# Side-chain changes in a minibinder against a bacterial nucleotidyltransferase

Target, a bacterial nucleotidyltransferase: MIIDITPLEKAVARLREGLIRYQQDTADTQIRDGLIQRFEFTYELSHKLLRRWLAATAASPDAIHALTFQDLIRVGNEQGLLRGDWTAWRSYREMRARTSHTYDEDTALQVVAGIPAFLNEAEYLYGKLAERLR

Starting minibinder: QAAAFFGSSADLRDMLSFAIWAFNEFAKLNREDDGDDDDDEDREFLQWLRTQIVEYMRAEEEHQQQ

Here is the predicted structure of the unmutated complex.
Amino acid sequence: MIIDITPLEKAVARLREGLIRYQQDTADTQIRDGLIQRFEFTYELSHKLLRRWLAATAASPDAIHALTFQDLIRVGNEQGLLRGDWTAWRSYREMRARTSHTYDEDTALQVVAGIPAFLNEAEYLYGKLAERLR
Amino acid sequence: QAAAFFGSSADLRDMLSFAIWAFNEFAKLNREDDGDDDDDEDREFLQWLRTQIVEYMRAEEEHQQQ
């Protein structure tokens, strides 16, 4: 089984760098938009790699591909790949949904407020996948 | 003022560079999957990234003309 998780490692590193930079200058809207961009990619990549991993290790990959997002998170949590439960991941999905369109200042501020928790989750997921691939 | 221009230009180039990298990585993963139910969401995300790249390139051209 070969799953390349290097993109997730790099995405998490870039998200952390963006968060640190934003925390040093929270008035810079370009830094903030760059941070949100990194969140959007890291979220989509985390979701895709989680589904790919679960499908590659499941008895029925088609069943994994058919799971709702909520059931995918439940399965990932049951296998110890996710630190947060559905309540946490529902909030990350809401953050992602709010950035799918042009967003205003209030939306941007609400999303960046949730990024530290999401970063910890993405780091956790990467670490667990890396352990499984050793 | 010069620091502000450099910072703004560096941020724009960083966002462009990141978007190009993200597009290439996600497109590679998407080509390795067979056609399943994720294709519509993945296609929309790749299109969004493509749109971002175009917007950032246009913004960079405007900065160079100023």

All structures were predicted, and every effect on binding was computed from them rather than measured.

Trial 1. L29F and D42S together were predicted to weaken binding relative to the starting design, the first reference. In the binder's first helix, Leu29 had rested against target Lys48 and Leu49, and the larger phenylalanine also reached Leu45 and Arg52. In the second helix, Ser42 replaced a salt bridge to target Lys48 with a hydrogen bond, while binder Asp38 lost its bridge to target Arg51. The lost charge pairs may have outweighed the added packing.

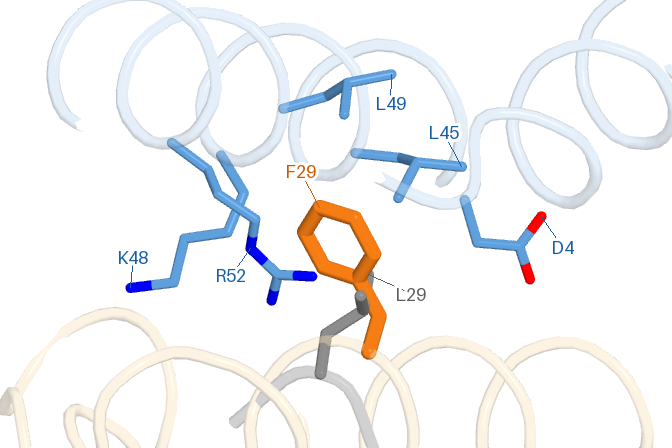
L29F beside target Leu45, Lys48, Leu49 and Arg52, with the old side chain gray, the new one orange and target residues blue. Each close-up shows one of several predicted models, with close polar atoms joined by dashes; the discussion ignores those that don't recur across predictions.

Trial 2. F18Q was predicted to weaken binding greatly. Phe18, in the binder's first helix, had packed against target Arg14, Gln37, Arg38 and Phe41, whereas glutamine made only a hydrogen bond to Arg14. A flat ring can cover both another ring and the hydrocarbon stems of arginines, which a flexible amide probably could not match.

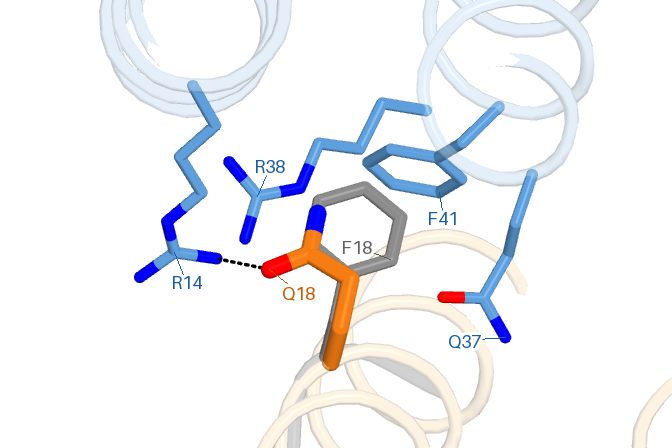
F18Q with target Arg14, Gln37, Arg38 and Phe41.

Trial 3. Combining M15D with F18Y left predicted binding about the same, so the reference stayed. Tyrosine kept all of Phe18's packing partners, consistent with a need for an aromatic ring there. One turn away, binder Met15 had lain against target Asp33 and Gly34, with a backbone hydrogen bond to Gln37. Aspartate traded these for a salt bridge to target Arg38, which may have compensated.

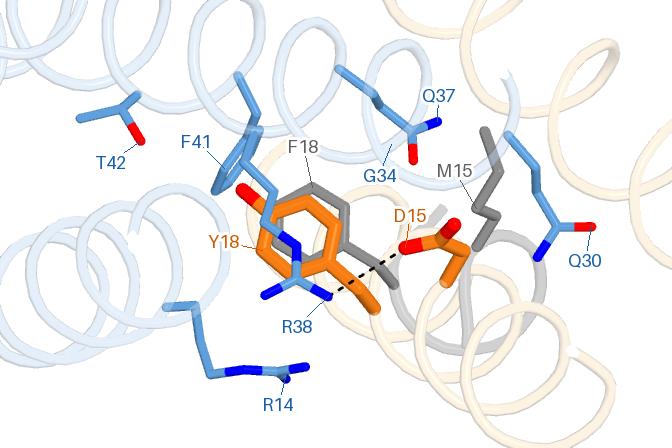
F18Y and M15D near target Arg14, Gly34, Gln37, Arg38 and Phe41.

Trial 4. A19P with D38N was predicted to weaken binding severely, and the variant could not be placed reliably on the target. Binder Ala19 had only grazed target Gln37, but it sat within the first helix, where proline disrupts backbone hydrogen bonding. Asparagine removed the charge with which Asp38, in the loop between the helices, had paired with target Arg51. Either change could have been responsible.

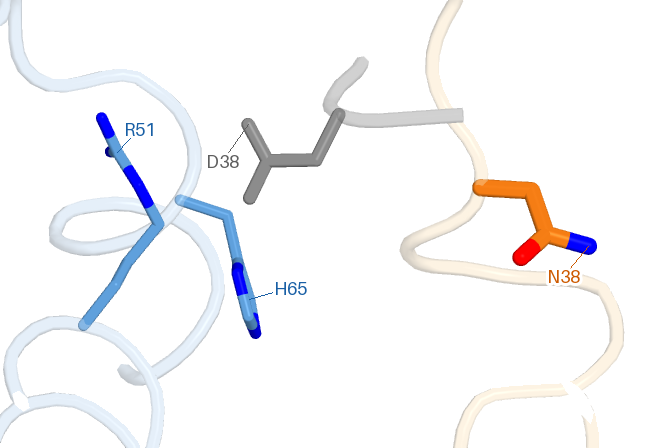
D38N near target Arg51 and His65, with the variant laid onto the reference pose.

Trial 5. D42W and F45H, both in the second helix, were predicted to weaken binding sharply. Tryptophan gave up the salt bridge to target Lys48 and found no stable partner. Phe45 had packed against target Phe41 and Glu44, but the smaller, more polar histidine lay against Glu40 instead. Binder Trp48 also lost its contact with that glutamate, suggesting that the helix fitted less well overall.

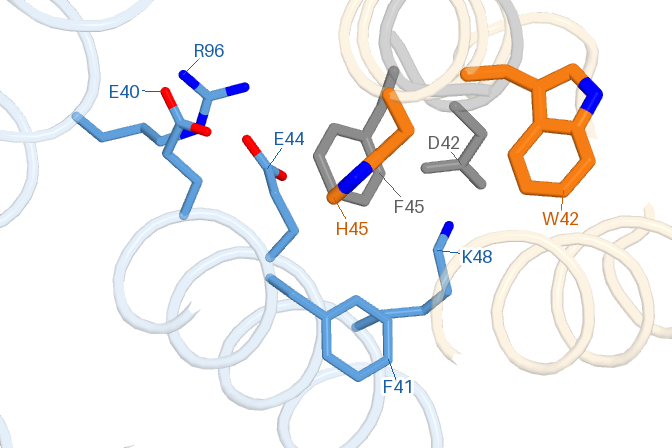
F45H and D42W with target Glu40, Phe41, Glu44, Lys48 and Arg96.

Trial 6. G7K with N30H was predicted to strengthen binding, and this design became the reference. Gly7, in the binder's N-terminal loop, had made no lasting contact. Lysine formed a salt bridge with target Asp28, packed against Gln30 and made a backbone hydrogen bond to it, and binder Phe6 also settled against Gln30. Binder His30, like the asparagine before it, only brushed target Lys48. The contacts pointed to Lys7, although it was never tested alone.

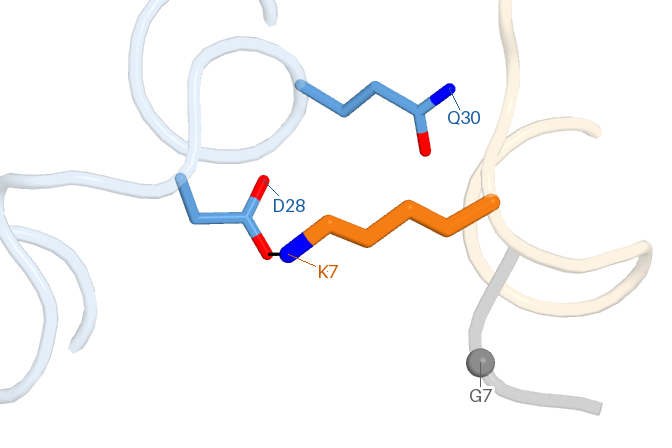
G7K with target Asp28 and Gln30, with the old binder laid onto the new pose.

Trial 7. M15R made little difference to predicted binding and was not kept. Arginine preserved the packing against target Asp33 and the backbone hydrogen bond to Gln37, but lost Gly34. Its long stem apparently stood in for much of the methionine, while its charge formed no salt bridge.

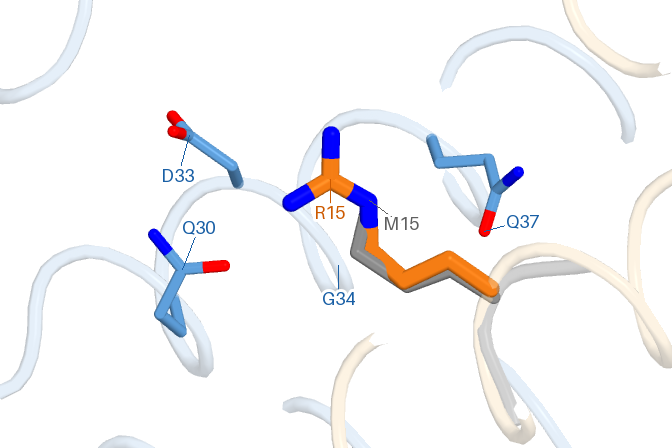
M15R with target Gln30, Asp33, Gly34 and Gln37.

Trial 8. Y56R was predicted to weaken binding. In the reference, Tyr56 of the binder's second helix made only glancing contact with target Gln37, and arginine was similarly marginal to Gln37 and Asp33. These contacts did not explain the loss.

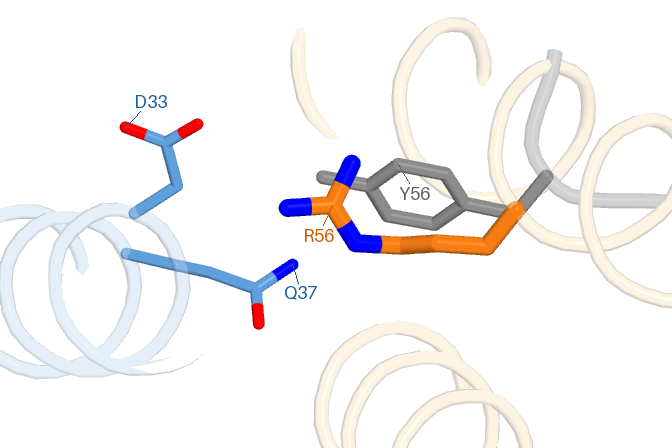
Y56R near target Asp33 and Gln37.

Trial 9. A19Q was predicted to strengthen binding and joined G7K and N30H in the reference. Where alanine had scarcely reached target Gln37, the longer glutamine hydrogen-bonded to it, as two amides readily can. Binder Phe18 lost contact with Gln37, but Trp48 gained it. Binder Met15 now packed against target Arg38, and binder Asp14 added a backbone hydrogen bond to target Arg14. The benefit probably came from the new amide pairing and this resettling around it.

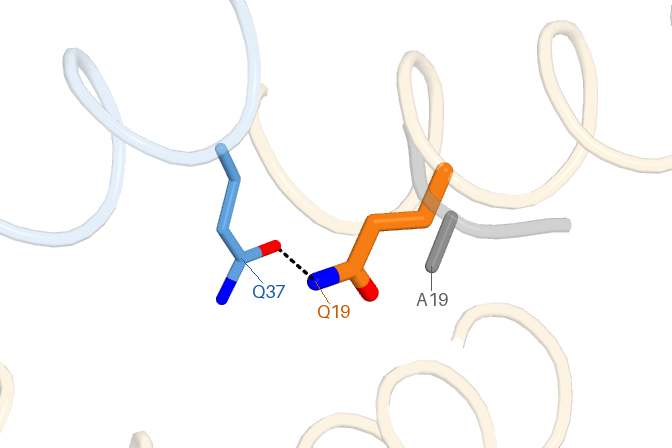
A19Q with target Gln37.

Trial 10. With G35Y and Q65A, predicted binding was essentially unchanged, and neither was retained. Gly35, in the binder's connecting loop, had lacked a steady partner. Tyrosine hydrogen-bonded to target Asp62 and packed against it and His65, but binder Asp33 lost its salt bridge to target Arg52. Position 65, near the binder's C-terminus, had no lasting contact as either residue.

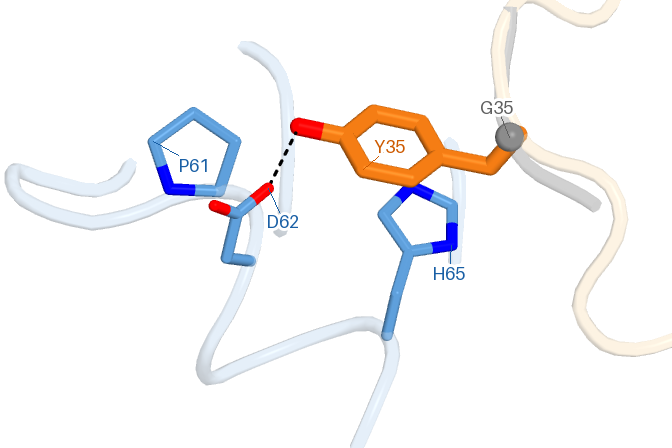
G35Y with target Pro61, Asp62 and His65.

Trial 11. The pair M15R and W48S was predicted to weaken binding. Binder Met15 had packed against target Gly34, Gln37 and Arg38, whereas arginine lay against Asp33 and Gly34 and hydrogen-bonded to the backbone of Gln30. Serine, presumably too short, lost Trp48's packing against target Gln37 and Glu40. The salt bridge from binder Asp11 to target Arg21 also disappeared.

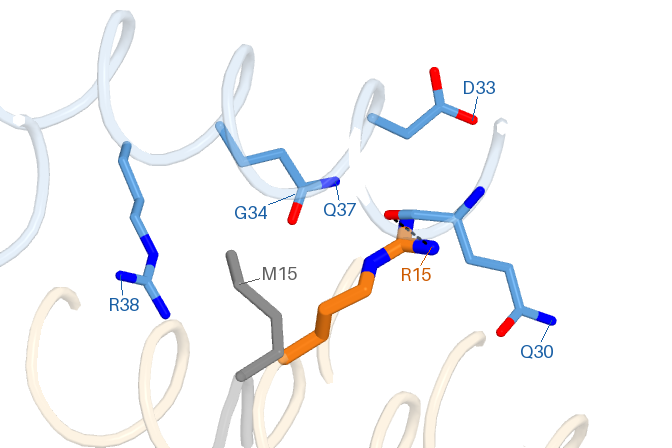
M15R among target Gln30, Asp33, Gly34, Gln37 and Arg38.

Trial 12. F18R plus W21F was predicted to weaken binding drastically, leaving no dependable model of the complex. In the first helix, Phe18 had covered target Arg14, Arg38 and Phe41, and Trp21 had spanned Pro7, Lys10, Ala11 and Phe41. Arginine would put a positive charge beside two target arginines, and phenylalanine offers less surface than tryptophan. Both were plausible causes, and this trial could not separate them.

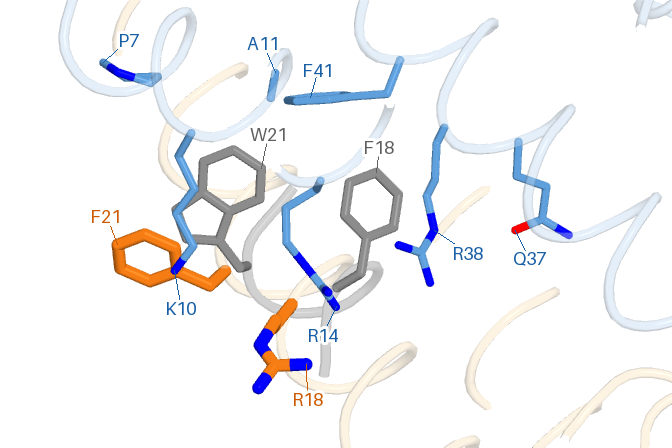
F18R and W21F near target Pro7, Lys10, Ala11, Arg14, Arg38 and Phe41, with the variant laid onto the reference pose.

Trial 13. A2R and D14N had no clear effect on predicted binding, and the reference stood. Binder position 2 only skimmed target Gln30 before and after. In the first helix, Asn14 replaced salt bridges to target Arg14 and Arg38 with hydrogen bonds to both, and kept the backbone bond to Arg14. A similarly shaped neutral group seemed sufficient here.

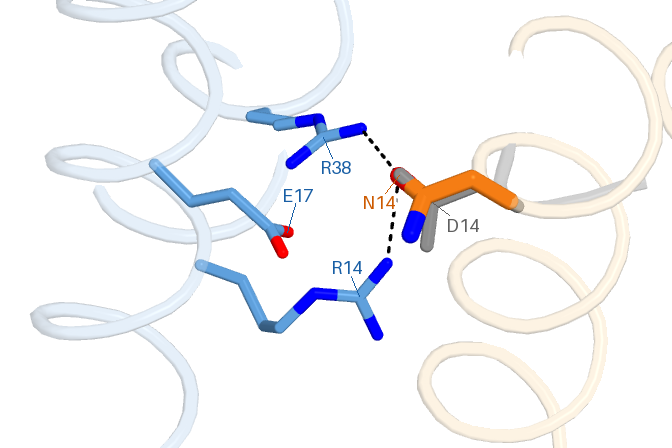
D14N with target Arg14, Glu17 and Arg38.

Trial 14. G35Y alone left predicted binding roughly level and was set aside. Tyrosine again engaged target Asp62 and His65, and binder Asp33 again lost its bridge to target Arg52. The repeat tied this exchange to the tyrosine and suggested that the gain and loss cancelled.

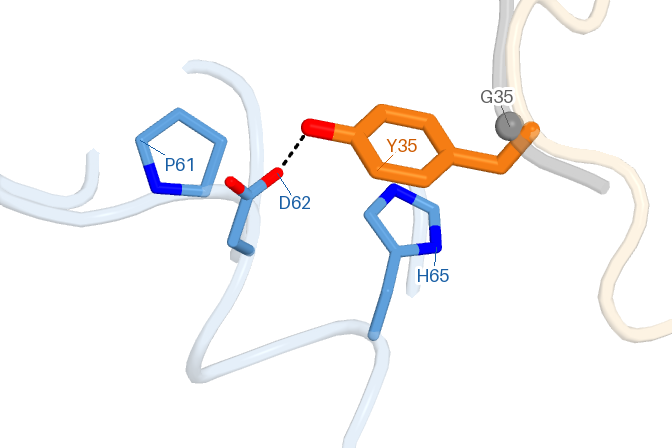
G35Y beside target Pro61, Asp62 and His65.

Trial 15. M15R alone, on the reference containing Gln19, was predicted to weaken binding greatly. Arginine packed against target Asp33 and Gly34 and hydrogen-bonded to Gln37, but lacked methionine's contact with Arg38. Binder Asp14 lost its backbone bond to target Arg14, and binder Trp21 and Trp48 lost target Pro7 and Gln37, respectively. The same change had been neutral in trial 7, so it may have disturbed the fit that arrived with A19Q. Yet the loss was milder alongside W48S in trial 11, which the contacts did not explain.

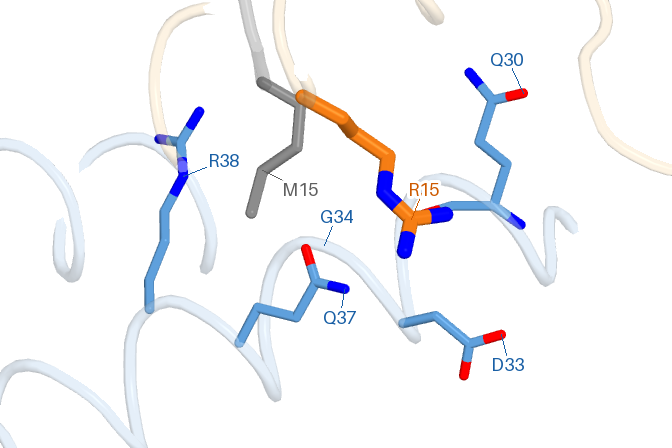
M15R beside target Gln30, Asp33, Gly34, Gln37 and Arg38.

Trial 16. D11N and E32Q, at opposite ends of the first helix, were predicted to weaken binding by a wide margin. Asn11 exchanged a salt bridge to target Arg21 and packing on Ile31 for hydrogen bonds to Arg21 and Gln30. Gln32 lost the bridge to target Arg52 and hardly reached it. Binder Asp14 also lost its bridge to target Arg14. Removing two negative charges opposite arginines probably cost attraction, though each change's share was unknown.

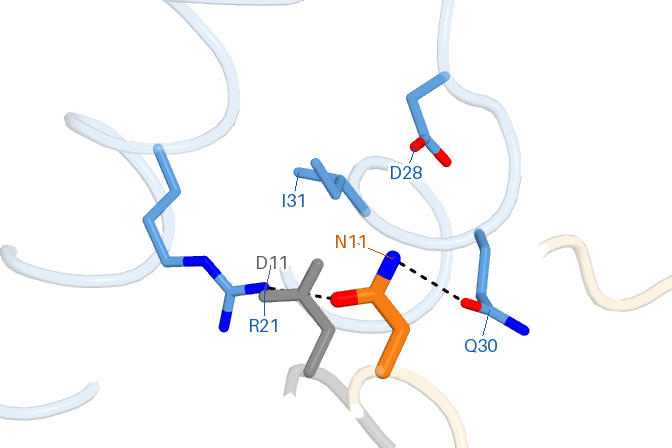
D11N with target Arg21, Asp28, Gln30 and Ile31.

Trial 17. F6S with A22V was predicted to weaken binding. Serine gave up most of the packing of the binder's Phe6 against target Gln30. In the first helix, Val22 still met target Phe41, but binder Phe18 lost target Arg38 and binder Trp21 lost target Ala11. The branched valine may have crowded these rings, or the lost loop contact may have mattered more.

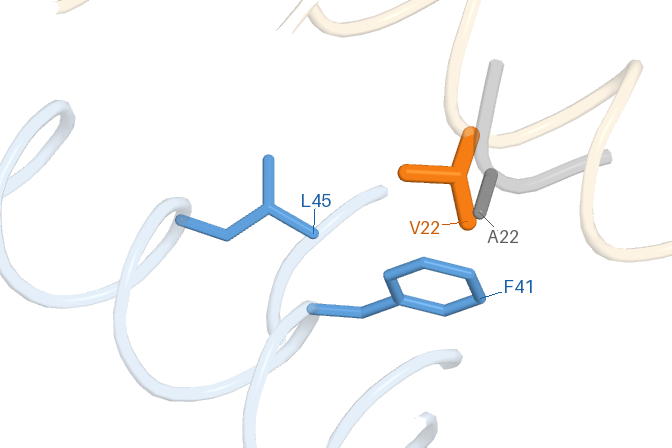
A22V with target Phe41 and Leu45.

The best design was that of trial 9, carrying G7K, N30H and A19Q, and it was predicted to bind far more strongly than the start. In its confidently modelled interface, binder Phe5 and Phe6 lay against target Gln30, but Lys7 no longer made a steady contact, leaving its role uncertain.

Final minibinder: QAAAFFKSSADLRDMLSFQIWAFNEFAKLHREDDGDDDDDEDREFLQWLRTQIVEYMRAEEEHQQQ

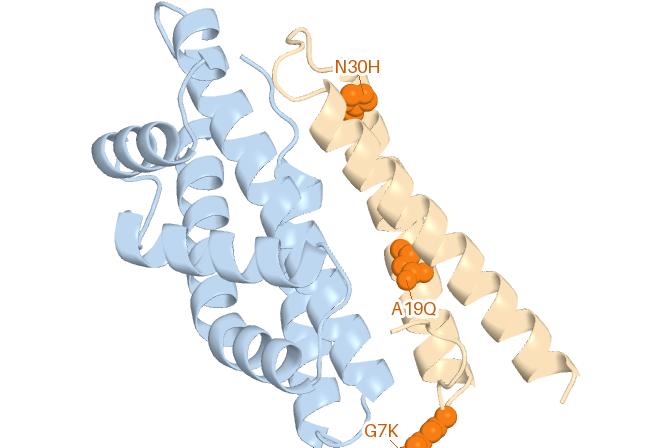
The final complex, with the target pale blue, the binder pale orange and the side chains that differ from the start as orange spheres.

The predictions favored an aromatic cluster around target Phe41, made of binder Phe18, Trp21, Phe26 and Phe45, with a small Ala22 among them. Position 18 had the most direct support for a ring: tyrosine was tolerated in a paired change, whereas glutamine alone was very costly. Beside this cluster, the predictions favored Gln19 hydrogen-bonding to target Gln37, with methionine rather than arginine at binder position 15 and large aromatics retained at 48 and 56.

Around that core, the predictions favored acidic binder residues facing the target's positive charges: Asp11 at Arg21, Glu32 at Arg52, Asp38 at Arg51 and Asp42 at Lys48. This evidence came from paired changes, and position 14 accepted a neutral amide. The changes to avoid, by these predictions, were shrinking the interface rings, stripping those acids, and putting proline in the first helix or arginine at position 18.